Stepwise mutation of a nanobody against a Rhizobium DUF6894 domain-containing protein

Target sequence: MVMTRFYFHIRHGDQVERDLEGIEFPSVQAAEQEALKAAREMVAELVMQGQRIQDKIFEIDDEDGNRVLAVPFLSTVID

Starting nanobody (VHH) sequence: QVQLVESGGGLVQAGGSLRLSCAASGSISSIIAMGWYRQAPGKERELVAAILIGVGFLYYADSVKGRFTISRDNAKNTVYLQMNSLKPEDTAVYYCAAYDLETQYLYWGQGTQVTVSS

Predicted structure:
């Protein structure tokens, strides 16, 4: 099984919190499932602290620096 | 403009169960999450459980996983916390909270006391 490393950067409006370590997954689809789960967990925590989520996005890059996924936190609570 | 009314607290023996209710009323169309906090004397308030209403995602603190269940009655705008296998460490005031996406404000109930005796 070939594993690829993905970097889960978090955009906060104009600033980006970079993931310097990354996480290995066997596919982009596996990384997407983890990103959705993580975003929903973070959204639950943020909103229950009264914090804004409208400016937050997971920006997920592969090890070559290509953007392979973007998951806006707002998309986890809006149909 | 959102009112939250908790009920169901009380005194219970260790190993017992309680069910808390939180009824939401007022301008609730933009409420996207509801949940429960608890605070024991001398301790920081902690998030116990939450539900993201639109998608039905459930969040639990590690300390209550497997023992507590959050649920919602969509028709009544009421959130429940079923607490099983209660321990003295669960003793706290439990607060309902709801987040309004439009105002970006977190609304709080007045709290209900849960006391678990050994």
């Amino acid at each position: 099984m070939v594993m690829t490393r993905f970097y889960f950067h978090i955009r906060h409006g104009d600033q980006v919190e970079r993931d310097l370590e990354g996480i290995e997954f066997p596919s982009v689809q596996a990384a997407e499932q983890e990103a959705l789960k993580a975003a929903r967990e973070m959204v639950a925590e943020l909103v229950m602290q009264g914090q804004r989520i409208q400016d937050k996005i997971f920006e997920i890059d592969d090890e070559d620096g290509n953007r392979v996924l973007a998951v806006p936190f707002l998309s986890t609570v809006i149909d | 403009q959102v009112q939250l009314v908790e009920s169901g607290g009380g005194l219970v023996q260790a190993g017992g169960s309680l069910r808390l209710s939180c009824a939401a009323s007022g301008s609730i169309s933009s409420i996207i999450a509801m949940g429960w906090y608890r605070q024991a004397p001398g301790k920081e308030r902690e998030l116990v459980a939450a539900i993201l209403i639109g998608v039905g995602f459930l969040y639990y603190a590690d300390s209550v996983k497997g023992r507590f269940t959050i649920s919602r009655d969509n028709a009544k705008n009421t959130v429940y916390l079923q607490m099983n296998s209660l321990k003295p460490e669960d003793t706290a005031v439990y607060y309902c909270a709801a987040y309004d996406l439009e105002t970006q404000y977190l609304y709080w109930g007045q709290g209900t006391q849960v006391t678990v005796s050994s």

The site comprised helical target residues within K37–Q49 and L74–V77, together with loop residues G50–Q54, I78 and D79. Both chains are numbered sequentially, without an antibody numbering scheme. All structures and outcomes here came from a structural model and remain unverified predictions. Each step mutated the nanobody and was compared with the parent, the best design up to that point.

Step 1 combined G54A, Y59R and L106F. G54 had grazed target D79, Y59 had packed on target A44 and hydrogen-bonded to target E45, and L106 had covered target M48–G50. Predicted affinity fell sharply. The model could not place the variant reliably, leaving the cause unresolved.

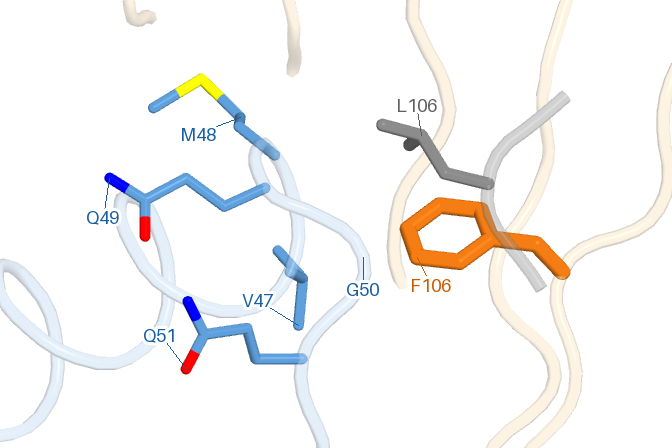
L106F beside target V47–Q51, with the old side chain gray, the new one orange and target residues blue. Dashes in these pictures mark polar contacts in a single prediction; the discussion ignores those that don't recur across predictions.

Step 2 introduced G35Y, Y99F and L101T. G35 had brushed target M48, and L101 had rested on target L74. Y99 had packed against target V47 and G50 and hydrogen-bonded to the target Q51 backbone. The set was expected to hurt badly, and no dependable complex emerged to explain why.

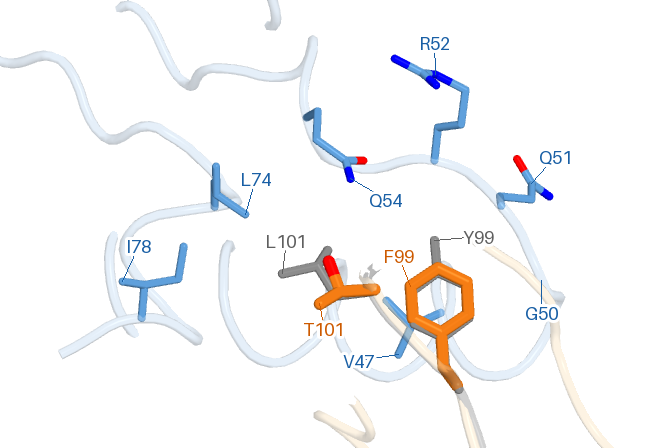
Y99F and L101T, overlaid on the parent's pose, near target V47, Q51 and L74.

Step 3 joined G54K and A97W to Y99F. A97 had only skimmed target M48, while G54 and Y99 sat as before. Predicted affinity was essentially unchanged, and the parent was kept. W97 packed on target V47 and M48, but F99 lost its hydrogen bond, as did framework Y37 with the target M48 backbone. Gains and losses may have cancelled.

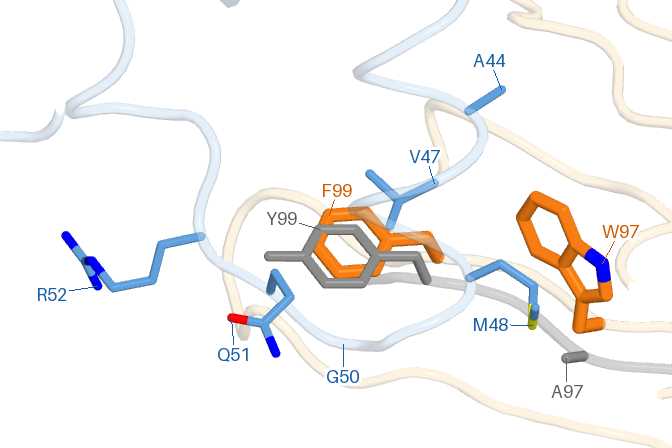
Y99F and A97W beside target V47, M48 and Q51.

Step 4 tested L52R, F57I and Y99H. L52 had nestled among target R40, V43, A44 and V77, F57 had lain on target R40 and E41, and Y99 had bonded to target Q51. Predicted affinity dropped steeply, with no reliable pose. An arginine in a largely nonpolar patch beside target R40 was one plausible cause.

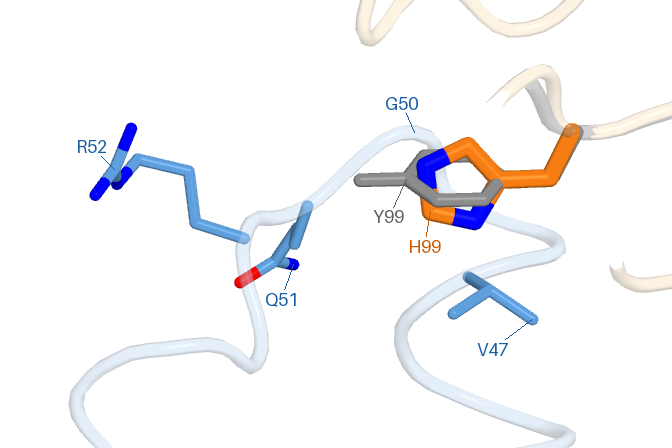
Y99H, overlaid on the parent's pose, near target V47 and G50–R52.

Step 5 made G54R alone, at the CDR2 glycine near target D79. Predicted affinity rose, and this variant became the parent. R54 only brushed target V77–D79, but binder V55 now packed on target V77 and binder L47 on target E45. The benefit may have come from a slightly different seating of the nanobody.

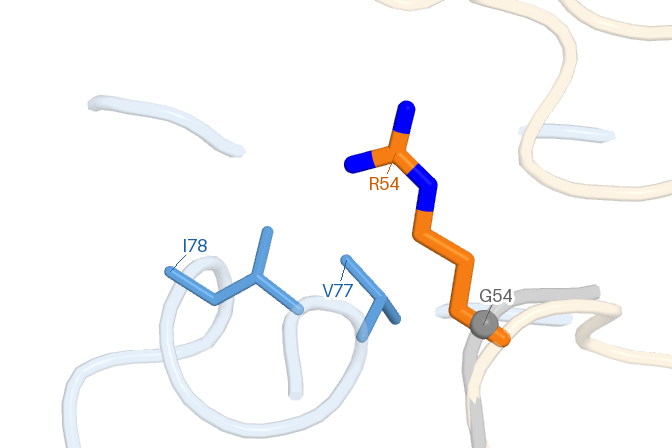
G54R beside target V77 and I78.

Step 6 brought together G35A, V55P and L101R. G35 had lain near target M48, V55 against target R40 and V77, and L101 against target L74. These mutations were expected to hurt severely, and the binding mode was uncertain. Proline may have distorted CDR2, or arginine may have suited the leucine contact poorly.

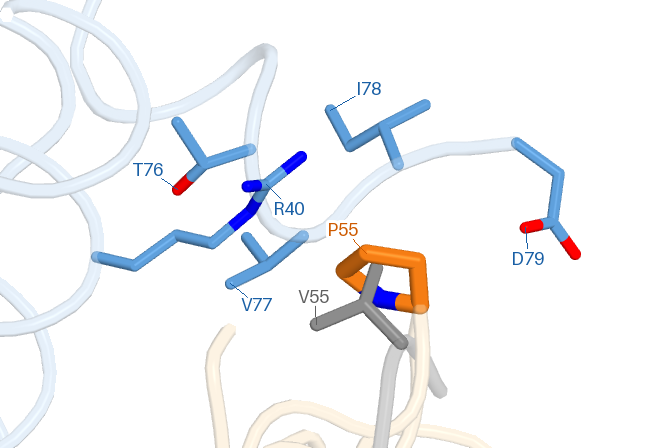
V55P near target R40 and T76–D79.

Step 7 altered CDR3 with A97G, Y99S and L106P. A97 had skimmed target M48, Y99 had spanned target V47, G50 and Q51, and L106 had covered target M48 and Q49. Predicted affinity fell. S99 bonded to the target V47 backbone instead of Q51, P106 packed only on target G50, and binder L101 left target L74. The smaller residues probably covered the site less well.

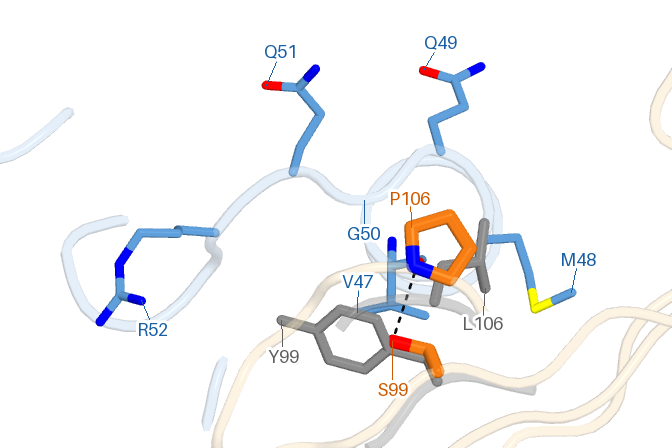
L106P and Y99S beside target V47–R52.

Step 8 made the single mutation G35M, where glycine had scarcely reached target M48. The result was a large fall in predicted affinity. M35 merely grazed target V47 and M48, and although CDR3 gained contacts, binder L52 came away from target R40 and V43. There may have been too little room for a side chain here.

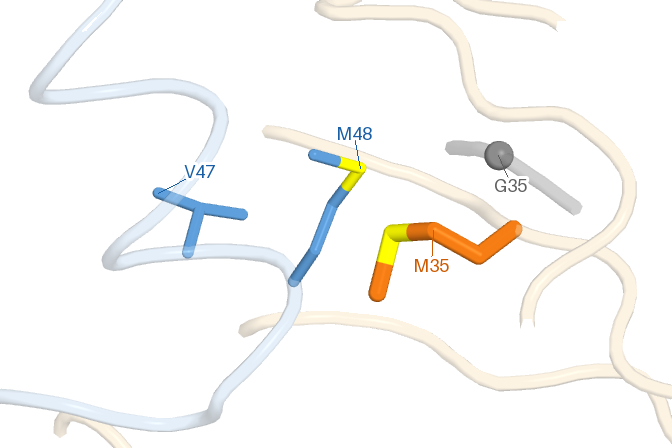
G35M beside target V47 and M48.

Step 9 combined A50S, V55D and Q104N. A50 had packed on target M48, V55 on target R40 and V77, and Q104 had hydrogen-bonded to target R52. The set was expected to help and was carried forward. D55 formed a salt bridge with target R40, N104 bonded to target Q54, and S50 stayed on target M48. Binder R54 also settled onto target V77 and I78. Charge pairing was a likely contributor.

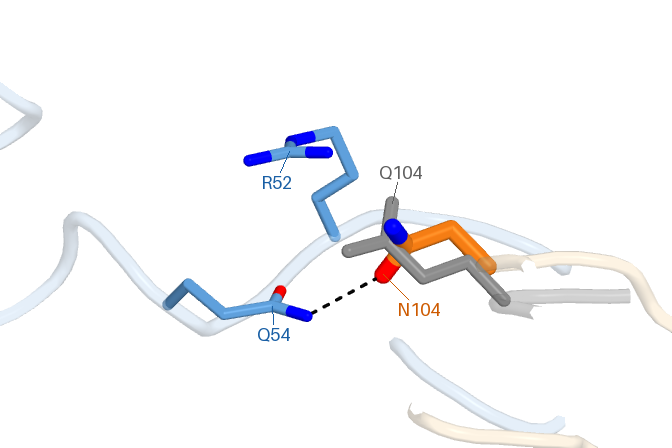
Q104N beside target R52 and Q54.

Step 10 applied D55V alone, reverting the residue paired with target R40. Predicted affinity fell heavily. Valine made only glancing contacts, and binder R54 lost its hold on target V77 and I78. The aspartate therefore appeared to anchor this part of CDR2.

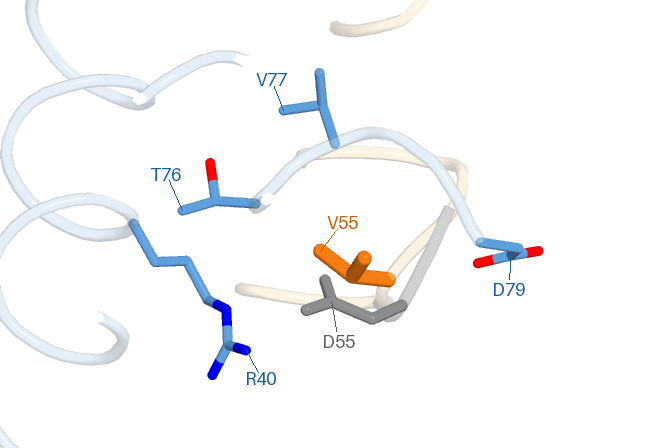
D55V near target R40, T76, V77 and D79.

Step 11 introduced R54I, F57L and L106R. R54 had packed along target V77–D79, bonded to the target S75 and I78 backbones and formed a salt bridge with target D79. F57 had covered target R40, E41 and A44, and L106 target M48 and G50. The combination was expected to hurt greatly. I54 kept only target V77, L57 lost target A44, and R106 traded packing on target M48 for backbone hydrogen bonds. Thinner packing may have been responsible.

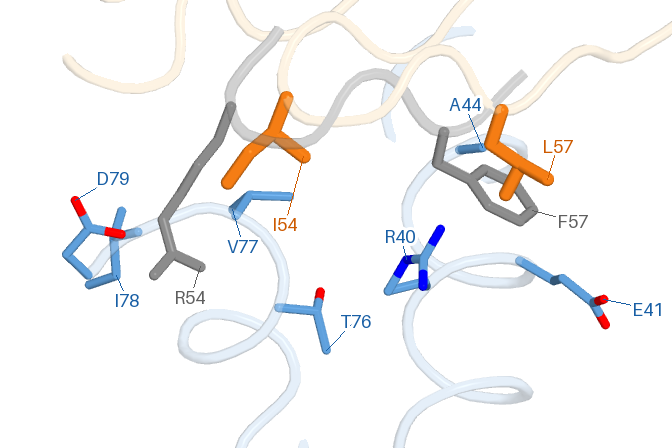
R54I and F57L near target R40, E41, A44 and V77–D79.

Step 12 comprised F57H, L101S and N104E. F57 had lain along the target helix at R40, L101 had packed on target I53 and L74, and N104 had engaged target R52 and Q54. Predicted affinity declined sharply, and no trustworthy pose was found. Making two hydrophobic contact residues polar was a possible cause.

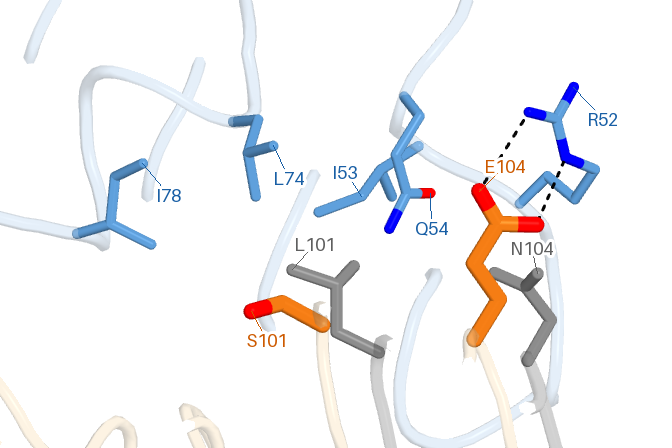
N104E and L101S near target R52–Q54 and L74.

Step 13 tested R54V, Y99F and E102D. R54 had reached across the target's C-terminal residues, Y99 had bonded to target Q51, and E102 had no persistent contact. The mutations were expected to hurt. V54 packed only on target V77, F99 kept its packing without the hydrogen bond, and D102 remained unengaged. Either of the first two changes could have explained the decline.

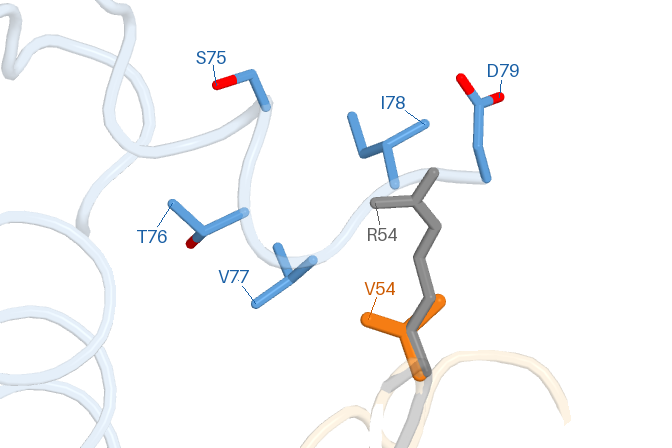
R54V beside target S75–D79.

Step 14 made S50A, R54L and T103I. S50 had touched target M48, R54 had held its polar network around target I78 and D79, and T103 had no lasting contact. Predicted affinity rose, giving a new parent. L54 packed on target V77 and I78, A50 remained on target M48, and I103 stayed clear of the target. Binder I32, Y37 and L52 gained packing on target V47, M48 and R40, respectively. Better packing may have outweighed the lost polar bonds, though no mutation could be credited individually.

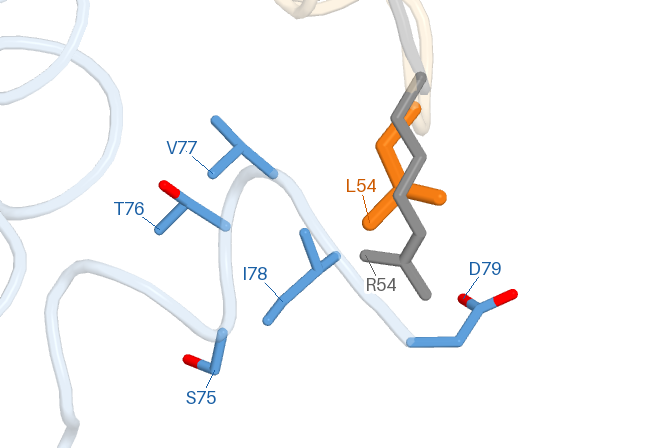
R54L beside target S75–D79.

Step 15 shortened a CDR1 residue with I32V, where isoleucine had touched target V47 and V77. Predicted affinity held about level, and the parent stayed. V32 kept only target V77, suggesting that the other contact mattered little.

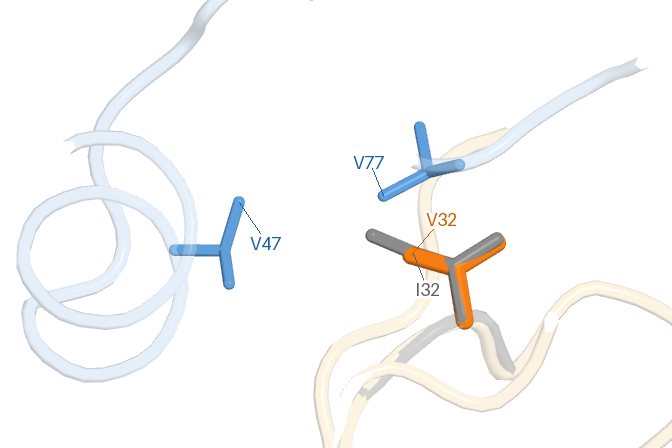
I32V near target V47 and V77.

Step 16 combined L54V, Y99L and L106Q. L54 had covered target V77 and I78, Y99 had engaged target V47, G50 and Q51, and L106 had lain on target M48 and G50. A steep fall in predicted affinity followed. Without a credible pose, the damage could not be traced to particular contacts.

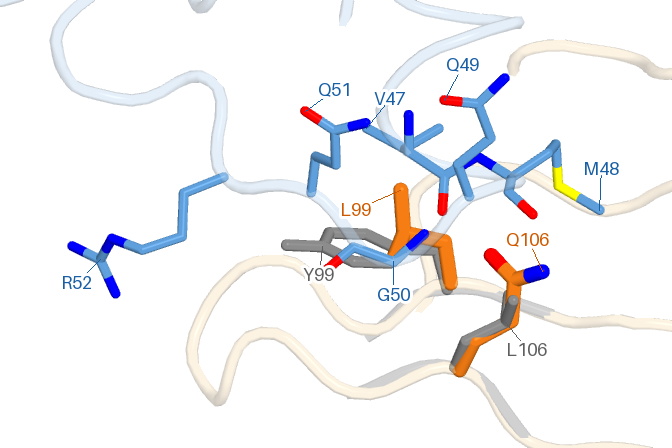
Y99L and L106Q, overlaid on the parent's pose, near target V47–R52.

Step 17 introduced F57L, Y59H and L101H. F57 had packed on target R40 and E41, Y59 on target A44 and E45, and L101 on target I53 and L74. The set was expected to hurt considerably. L57 kept its partners, but H59 lost target A44 and the hydrogen bond to target E45, and H101 exchanged target I53 for I78. The histidines probably fitted less well.

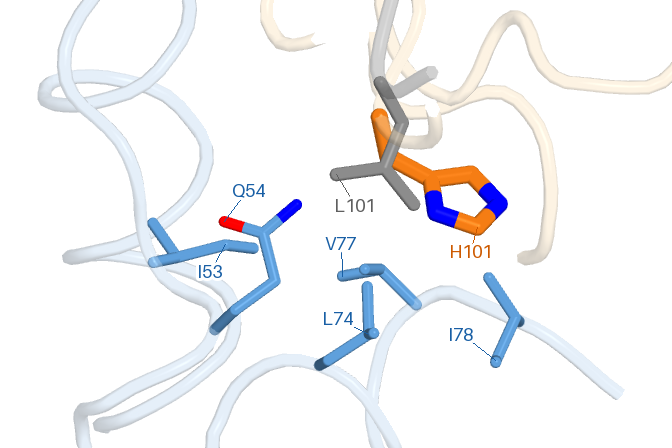
L101H near target I53, Q54, L74 and I78.

Step 18 applied S30G, L54G and D55V. S30 had no stable contact, L54 had packed on target V77 and I78, and D55 had paired with target R40. Predicted affinity fell. Neither glycine engaged the target, and V55 only brushed target T76, so the lost packing and salt bridge were the likely causes.

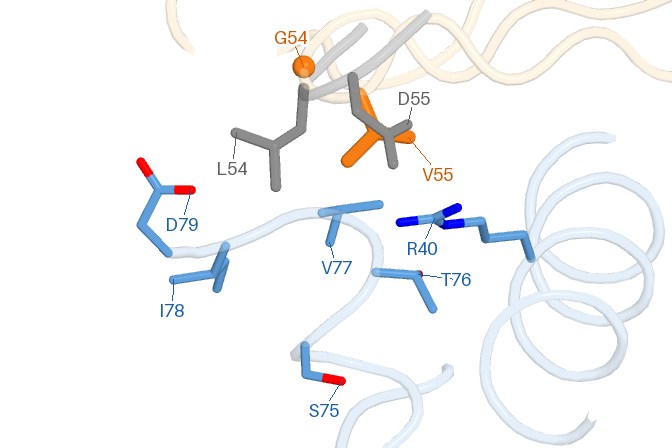
L54G and D55V near target R40 and S75–D79.

The best design overall came from step 14 and differed from the start by G54L, V55D, T103I and Q104N. Its predicted affinity was far higher, and its interface was modelled with confidence.

Final sequence: QVQLVESGGGLVQAGGSLRLSCAASGSISSIIAMGWYRQAPGKERELVAAILILDGFLYYADSVKGRFTISRDNAKNTVYLQMNSLKPEDTAVYYCAAYDLEINYLYWGQGTQVTVSS

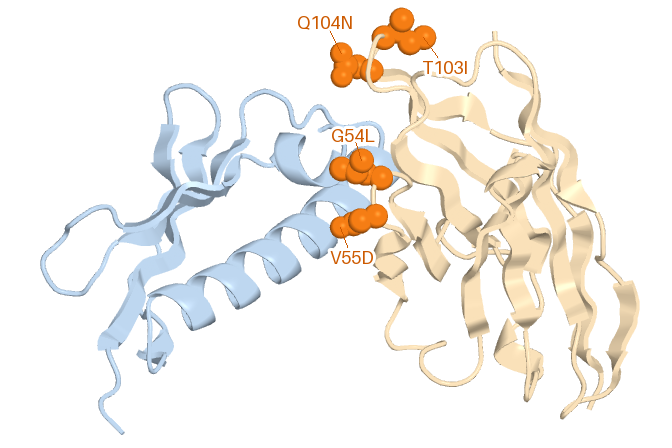
The final complex, with the target pale blue, the binder pale orange and side chains that differ from the start as orange spheres.

The predictions favored a largely hydrophobic face edged with specific polar bonds. Target M48 was enclosed by binder Y37, L47, A50 and L106. Aliphatic residues at binder positions 52, 54 and 101 suited target V43 and A44, V77 and I78, and I53 and L74, respectively. Aromatic F57 lay on target R40 and E41, while the binder's tyrosines 37, 59 and 99 combined packing with hydrogen bonds to target M48, E45 and Q51. Binder N104 bonded to target Q54.

The clearest single-mutation evidence favored an acidic residue at binder position 55, facing target R40, and argued against bulk at binder position 35. The predictions also disfavored replacing binder L52, F57, Y59, L101 or L106, particularly with polar or charged residues, although these changes were tested only in combination.